# Reshaping a minibinder for Peptidase E

The target is Peptidase E from Actinomycetota: MGGGGFTMEPEVPALDHFLLSLTGKREPRLLYLPTASGDPVEQVDRFHAAYDGTAAATTVLSLFRLHENPVALHGLVLGHDLVYVGGGSMRNMLAIWREHGLDAILREAWEHGIVLAGLSAGAMCWFAGGITKSGGRPAPIAGLGLLPYSFSAHRDGDPDRLPAYREAVRTGALPAGWAADDGVGLLFEGDRLVMAVSSRPGAGAARIEADGTETEIAVQELPRADDRALRPVPHDILEFRALRRARG

The starting minibinder: MKTYKEKLEEFLDFVLKQFKEGKLSFREAIFMAKTLLTYFYRTQPKDDIITDKEMKEIREKFMKKLEELAQ

Folding the sequences together gives this model.
């Protein structure tokens, strides 16, 4: 589970390919939730364009059109390997999700090991909270709390967000967490940050503490991905054989 | 300019460093290595490839180093 996004990079985005690699599947099944933006055709088209030519089997879920195309949400979500959440209004998205019980289904998906990912509001929603500008000014907003931390996107691209985030952490409105530049993906395994990657040179992230401490974290730059058709990975390349088993 | 192979090797060295420093468990290090091999294999450019033989050698070298650090 992590941050980052393909909207900041108009070429084939390295973070999307990295995200597919996290599933461990040859042909991952990807579910896209554009709820936060209201399912606009252009955003859905950009999603399809980003994953065309990959090995992913993609599905878009429109909660606004369920009366036209009814689906069993629980089976749909749990039938995928990866759930990707688009950006937009986190407040609106969470309200709609709660109306349909999708928030509870996504928590179950998490517990079953389905990869949960997103960008901007779609990344923040997995955390205990983040900073929203839906009301015009930056302000703290609660997320689903799957991760007991906060997250603030757009550290380098939105100059009024970081001061609001620092203040929210200092006052306890948000727990300690990370502020990330655009193009940075934070990868969590359970509730542990295991790696930070970036899709562009010089992009970074910092841990933000209530006592005012800010610590840049190690971020590893991914090579830029080309937009060519991807090669299938032979099974025998990925056979990791441990010489001894880990003991508890 | 570093080759794609050299970039993968540096990334895996970072994973080993994180394991040595206690920031990754044994299982997490293997998960990250598998993810990275998958990413690099799928995204390698036509003019800077890592052969299947080289990928297997890189995987084997990583596992040997990881197990040595785990002792």
């Amino acid at each position: 589970m992590g941050g980052g996004g393909f909207t900041m990079e108009p070429e084939v985005p390295a973070l999307d390919h990295f995200l597919l690699s996290l599933t461990g599947k040859r042909e991952p099944r990807l579910l896209y939730l554009p709820t936060a933006s209201g399912d606009p055709v252009e955003q859905v088209d950009r999603f399809h364009a980003a994953y065309d030519g990959t090995a992913a089997a993609t599905t878009v879920l429109s909660l606004f059109r369920l009366h036209e195309n009814p689906v069993a949400l629980h089976g749909l979500v749990l039938g995928h390997d990866l759930v990707y959440v688009g950006g937009g209004s986190m407040r609106n998205m969470l309200a709609i999700w709660r109306e349909h019980g999708l928030d509870a289904i996504l928590r179950e998906a998490w517990e079953h090991g389905i990869v949960l990912a997103g960008l901007s509001a779609g990344a923040m929603c997995w955390f205990a909270g983040g900073i929203t500008k839906s009301g015009g000014r930056p302000a703290p907003i609660a997320g689903l709390g799957l991760l007991p931390y906060s997250f603030s996107a757009h550290r380098d691209g939105d100059p009024d967000r970081l001061p609001a985030y620092r203040e929210a952490v200092r006052t306890g409105a948000l727990p300690a967490g990370w502020a990330a530049d655009d193009g940075v993906g934070l990868l969590f395994e359970g509730d542990r940050l295991v790696m930070a990657v970036s899709s562009r040179p010089g992009a970074g992230a910092a841990r933000i503490e209530a006592d005012g401490t800010e610590t840049e974290i190690a971020v590893q730059e991914l090579p830029r991905a080309d937009d060519r058709a991807l090669r299938p990975v032979p099974h025998d390349i990925l056979e990791f054989r441990a010489l001894r088993r880990a003991r508890g | 300019m570093k080759t794609y192979k050299e970039k993968l090797e540096e990334f895996l060295d970072f994973v080993l460093k994180q394991f040595k420093e206690g920031k990754l468990s044994f299982r997490e290090a293997i998960f990250m290595a598998k993810t990275l091999l998958t990413y690099f294999y799928r995204t390698q450019p036509k003019d800077d490839i890592i052969t299947d033989k080289e990928m297997k050698e890189i995987r084997e070298k990583f596992m040997k180093k990881l197990e040595e650090l785990a002792q």

All structures and changes in binding described here come from computation rather than experiment.

## Helices 1 and 2 along the target's surface

Problem: The binder's Tyr4, in helix 1, rests against target Pro223. What does Tyr4Arg do?

Solution: Predicted binding is essentially unchanged, so the starting design stays. Arg4 keeps the proline contact and adds a hydrogen bond to the backbone of target Arg224, apparently for little gain.

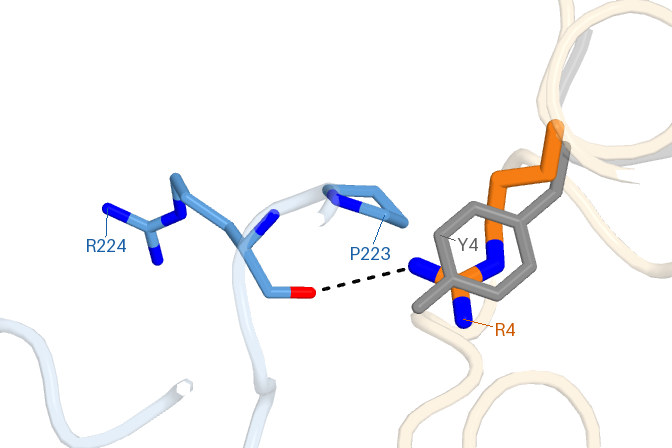
Tyr4Arg beside target Pro223 and Arg224, with the old side chain gray, the new one orange and target residues blue. Dashes in these pictures mark polar contacts in a single prediction; the text follows the consensus of the predictions, so the two can differ.

Problem: In binder helix 1, Phe11 covers target Met195, Val197, Gln220 and Leu222, while Val15 grazes Met195. Lys34, in helix 2, meets target Leu238 and Phe240. How does Phe11His/Val15Ala/Lys34Tyr fare?

Solution: Predicted affinity is lower, and the mutant is dropped. His11 touches target Gln220 and hydrogen-bonds to the Glu221 backbone, Ala15 has no stable partner, and Tyr34 meets target Gly24, Ile237, Phe240 and Arg241. No single swap can be blamed.

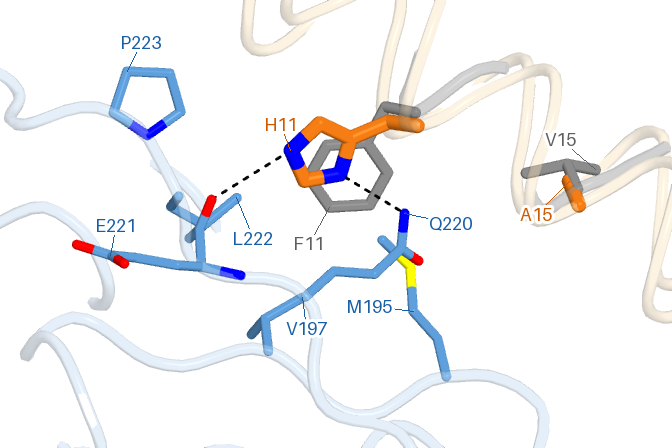
Phe11His and Val15Ala near target Met195, Val197, Gln220 and Glu221.

Problem: In binder helix 2, Arg27 makes no lasting contact and Thr38 touches target Ser21. What if both change along with Tyr4, which lies on target Pro223, giving Tyr4Arg/Arg27Lys/Thr38Ile?

Solution: The modelled interaction gets stronger, making this the best design so far. Arg4 again bonds to target Arg224, Lys27 stays unengaged, and Ile38 reaches target Leu238 as well as Ser21. Since Tyr4Arg alone was neutral, isoleucine's added nonpolar contact is a plausible contributor, though untested by itself.

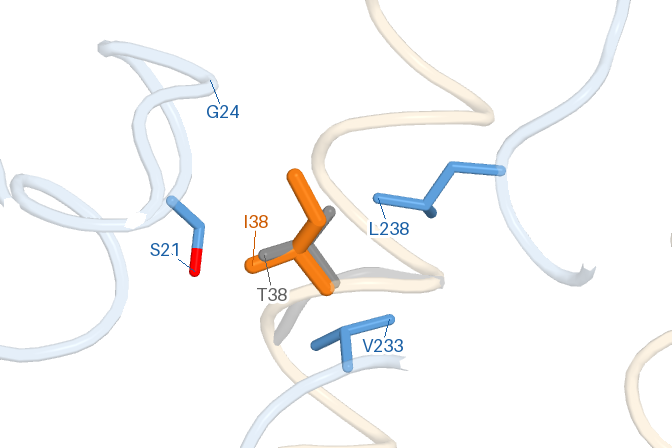
Thr38Ile among target Ser21, Gly24, Val233 and Leu238.

Problem: Binder Thr43 ends helix 2, touching target His17 and Ala225 and sharing a backbone hydrogen bond with Asp226. Does Thr43Ala matter?

Solution: Predicted affinity holds about level, and Thr43 is retained. Ala43 leaves target His17 but touches Ala225 and Asp226. The backbone bond needs no particular side chain, and its survival may explain the tolerance.

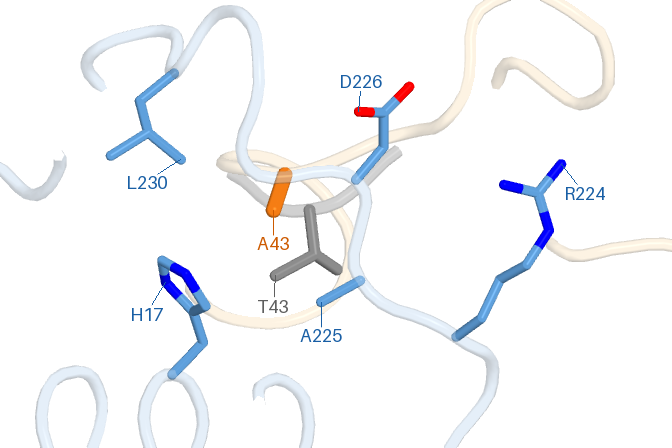
Thr43Ala near target His17, Ala225 and Asp226.

## Helix 3 and the approach to it

Problem: Binder Phe11 lies on target Met195, Gln220 and Leu222. The binder's loop residue Pro45 touches target Asp226, and Lys56, in helix 3, forms a salt bridge with target Asp236. What follows from Phe11His/Pro45Trp/Lys56Phe?

Solution: Predicted binding is much weaker, and the swaps are discarded. His11 hydrogen-bonds to target Gln220 and Glu221, and Trp45 leans on target Arg224 and Asp226, but Phe56 cannot form the salt bridge. Hydrogen bonds to the backbones of Arg224 and Asp226 also vanish, so several losses may add up.

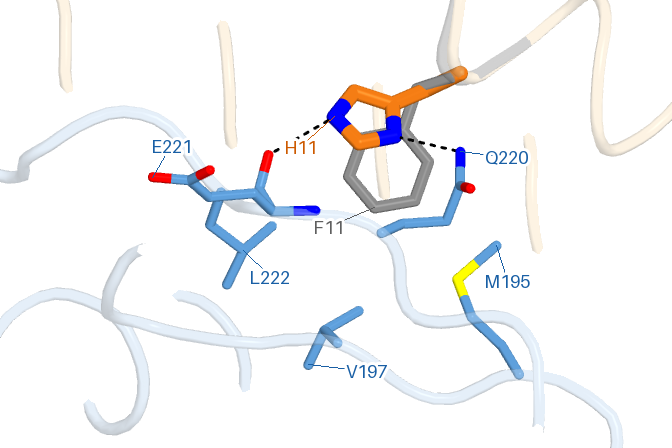
Phe11His beside target Met195, Gln220, Glu221 and Leu222.

Problem: The binder's loop residue Leu24 touches target Val194, and Arg42, in helix 2, touches target Val233. From helix 3, Arg59 hydrogen-bonds to the target backbone at Asp236, Ile237 and Glu239. How does Leu24Trp/Arg42Met/Arg59Ile compare?

Solution: It is predicted to destabilize the complex and is set aside. Trp24 and Met42 both find new partners, but Ile59 keeps only target Phe240. Isoleucine's side chain cannot donate hydrogen bonds, a loss that may outweigh those gains.

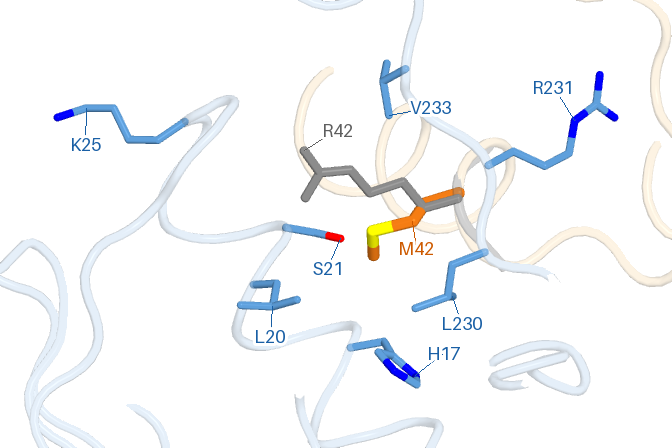
Arg42Met among target His17, Leu20, Leu230, Arg231 and Val233.

Problem: Binder Thr35, in helix 2, sits against target Phe18, Ser21 and Leu22. Pro45 touches target Asp226, and Lys56 pairs with target Asp236. What about Thr35Ile/Pro45Gly/Lys56Ala?

Solution: The modelled interaction hardly shifts, so nothing is adopted. Ile35 keeps the same neighbors, the Gly45 backbone bonds to target Arg231, and Ala56 loses touch. The Lys56 salt bridge looks dispensable, unless the other swaps compensate.

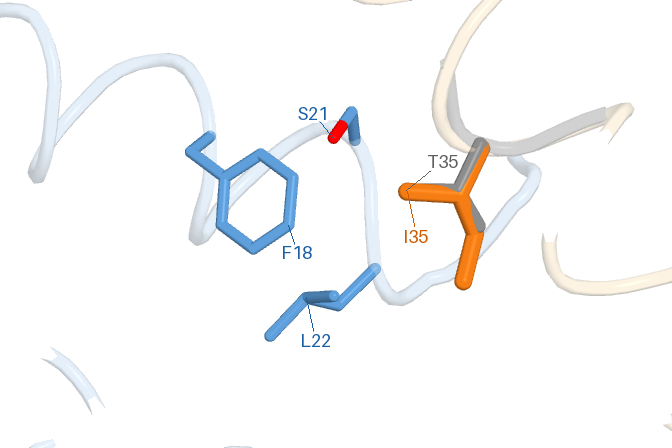
Thr35Ile against target Phe18, Ser21 and Leu22.

Problem: Binder Ile38 contacts target Ser21 and Leu238, Arg42 contacts target Val233, and Phe62, in helix 3, meets target Phe240. What does Ile38Glu/Arg42Gln/Phe62Gly do?

Solution: Predicted affinity is far lower, and the mutant is rejected. Gln42 keeps Val233 and adds a backbone bond with target Arg231, but Glu38 loses Ser21, and Phe240 loses binder positions 37 and 62. Placing a charge against leucine and a flexible glycine within a helix could both be costly.

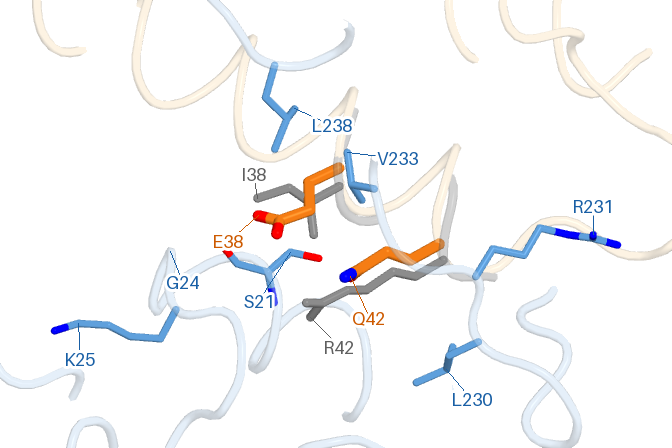
Arg42Gln and Ile38Glu near target Ser21, Arg231, Val233 and Leu238.

## Facing the target's strands and nearby helix

Problem: In binder helix 2, Phe31 touches target Leu22, and Met32 touches target Leu187 and Met195. Met55, in helix 3, rests on target Ile237. How does Phe31Leu/Met32Ala/Met55Leu fare?

Solution: Predicted binding is improved, and this becomes the best design so far. Leu31 touches target Leu22 and Glu189, Ala32 only brushes the surface, and Leu55 keeps Ile237. Binder Leu36 now reaches target Met195. Smaller side chains may let helix 2 settle more comfortably, though the credit belongs to the set.

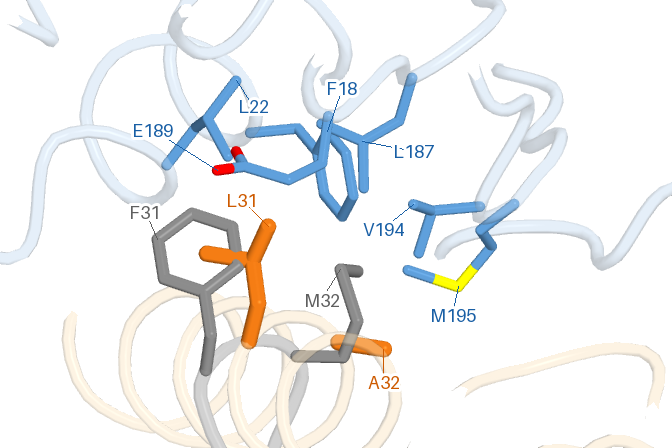
Met32Ala and Phe31Leu near target Leu22, Leu187, Glu189 and Met195.

Problem: Along binder helix 2, Glu28 forms a salt bridge with target Arg192, and Leu31 touches target Leu22 and Glu189. Tyr39 nestles among target Ala14, His17, Phe18, Leu222, Pro223 and Ala225, hydrogen-bonding to the Pro223 backbone. What comes of Glu28Leu/Leu31Arg/Tyr39Val?

Solution: Predicted binding is sharply reduced, and the swaps are dropped. The mutant cannot be placed reliably on the target, so its contacts are unknown. Valine probably cannot fill the tyrosine's pocket, but losing the salt bridge or adding a charge may also matter.

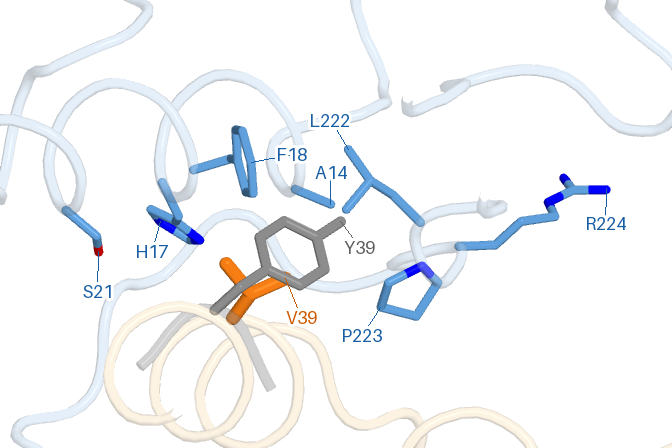
Tyr39Val with target Ala14, His17, Phe18, Leu222 and Pro223.

Problem: Binder Phe11 now lies along the target strand at Gln220, Glu221 and Leu222. What does Phe11Gln do alone?

Solution: Predicted affinity is higher, and the swap joins the best design so far. Gln11 touches Gln220 and hydrogen-bonds to the Glu221 backbone. Binder Arg4 and Thr43 regain their bonds to the target backbone, while Arg59 replaces Lys56 in the salt bridge to target Asp236. A flexible amide seems to suit this strand. Histidine made the same Glu221 bond in two mutants with weaker predicted binding, so either its shape or the accompanying swaps may have been the obstacle.

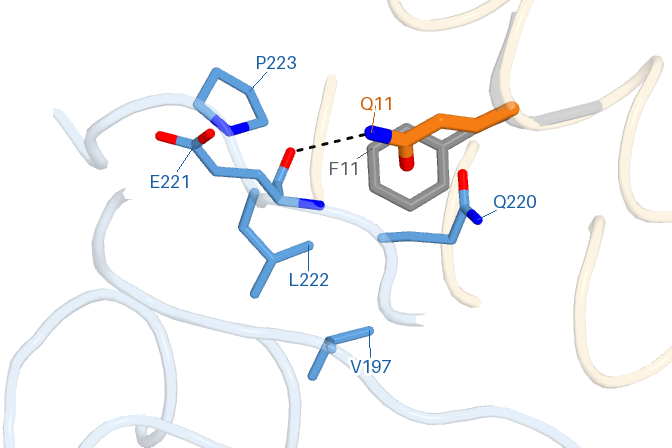
Phe11Gln alongside target Gln220, Glu221 and Leu222.

## Helix 2 and its neighbors

Problem: Binder Arg42 now hydrogen-bonds to the backbone of target Thr54, while its own backbone pairs with that of target Arg231. What happens with Arg42Pro?

Solution: The modelled interaction gets much weaker, so arginine stays. Pro42 touches target Leu230 but makes neither bond. Proline lacks a backbone NH and probably distorts the end of the helix.

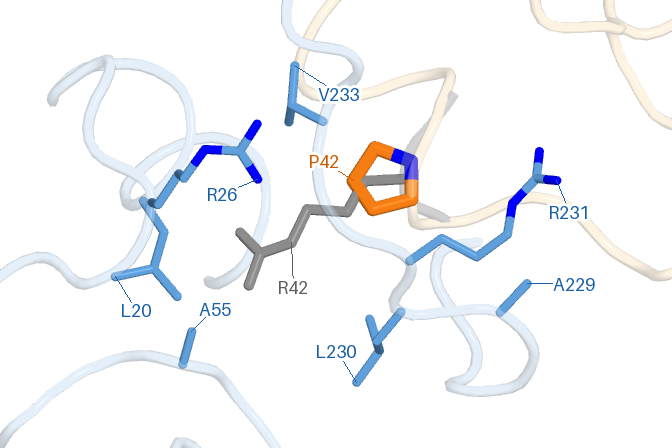
Arg42Pro near target Leu20, Leu230, Arg231 and Val233.

Problem: Binder Thr35 touches target Phe18, Ser21 and Leu22, Arg42 bonds to target Thr54 and Arg231, and Arg59 pairs with target Asp236. How does Thr35Ile/Arg42Gln/Arg59Tyr compare?

Solution: This mutant has weaker predicted binding and is not kept. Ile35 trades target Ser21 for Met195, Gln42 keeps the Arg231 bond but loses Thr54, and Tyr59 touches only target Phe240. Removing the arginines' polar contacts is a likely cost.

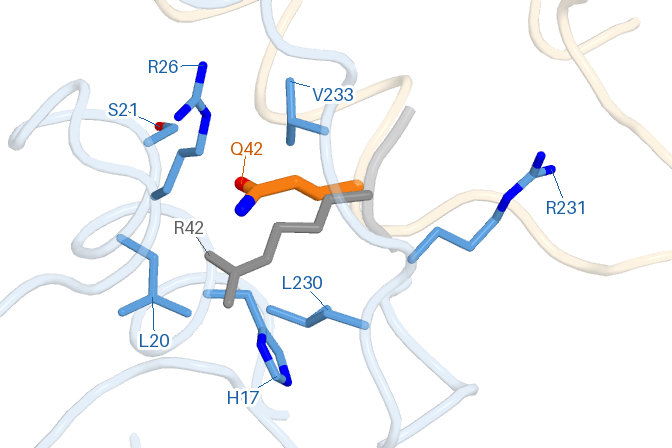
Arg42Gln beside target Leu230, Arg231 and Val233.

Problem: Binder Tyr39 fills its pocket by target Phe18 and Pro223, Arg42 bonds to target Thr54 and Arg231, and the binder's loop residue Gln44 also touches Arg231. What does Tyr39Asp/Arg42Asp/Gln44Glu do?

Solution: It is predicted to destabilize the complex severely and is discarded. No dependable bound arrangement emerges. Putting a carboxylate in the tyrosine's largely nonpolar pocket is one plausible cause.

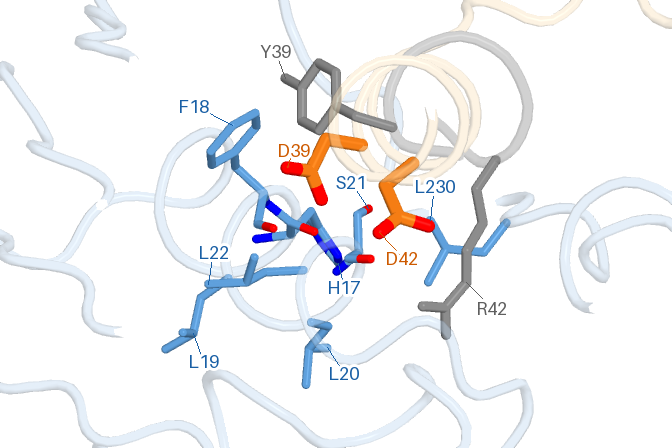
Tyr39Asp and Arg42Asp, overlaid on the earlier design's pose, near target His17, Phe18, Ser21 and Leu230.

Problem: Binder Phe26, early in helix 2, touches target Ala242. Thr35 meets target Phe18, Ser21 and Leu22, and Leu55 meets target Pro234 and Ile237. What about Phe26Ile/Thr35Ile/Leu55Phe?

Solution: Predicted affinity is lower, and the swaps are left out. Ile26 shifts to target Leu243, Ile35 loses Ser21, and Phe55 loses Pro234. Contacts elsewhere are both gained and lost, leaving no clear cause.

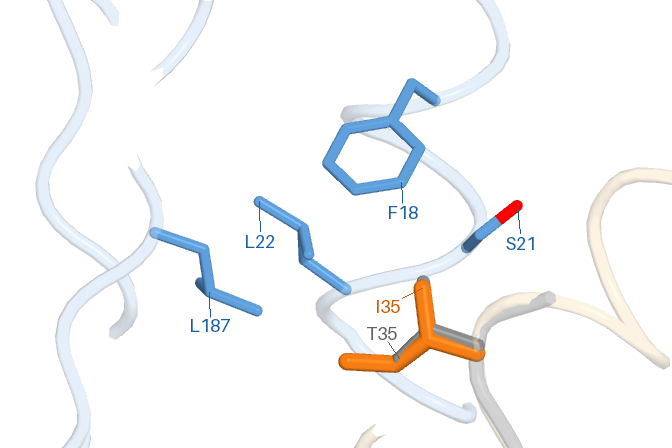
Thr35Ile near target Phe18, Ser21, Leu22 and Leu187.

## The whole interface

The best design overall carries Tyr4Arg/Phe11Gln/Arg27Lys/Phe31Leu/Met32Ala/Thr38Ile/Met55Leu. Its predicted binding is far stronger than the starting design's, and its interface is modelled with confidence.

Its sequence: MKTRKEKLEEQLDFVLKQFKEGKLSFKEAILAAKTLLIYFYRTQPKDDIITDKELKEIREKFMKKLEELAQ

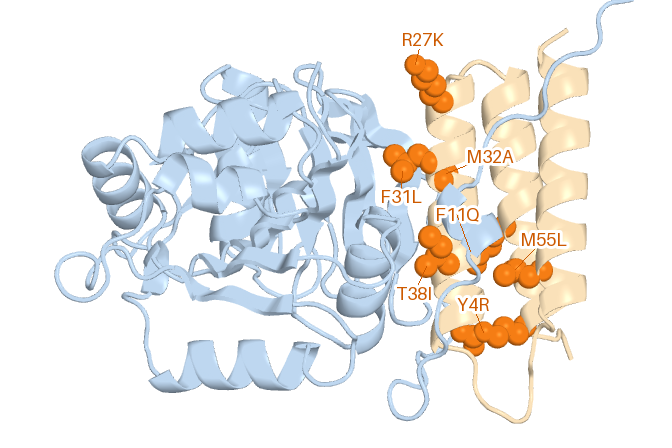
The final complex, with the target pale blue, the binder pale orange and side chains that differ from the start as orange spheres.

The predictions favor a binder whose helix 2 seats Tyr39 between target Phe18 and Pro223, supported by aliphatic side chains at binder positions 31 and 38 and a small one at 32. In helix 3, they favor Leu55 against target Ile237 and Phe62 against target Phe240. These preferences are inferred from combined swaps.

Around that core, they favor polar side chains: Gln11 for the target's Glu221 backbone, Arg42 for its Thr54 backbone and, less certainly, Arg59 for its Asp236. Binder positions 4 and 43 appear tolerant. The changes to avoid are proline at 42 and, judging from combined swaps, small or acidic residues at 39, a negative charge at 38 and glycine at 62.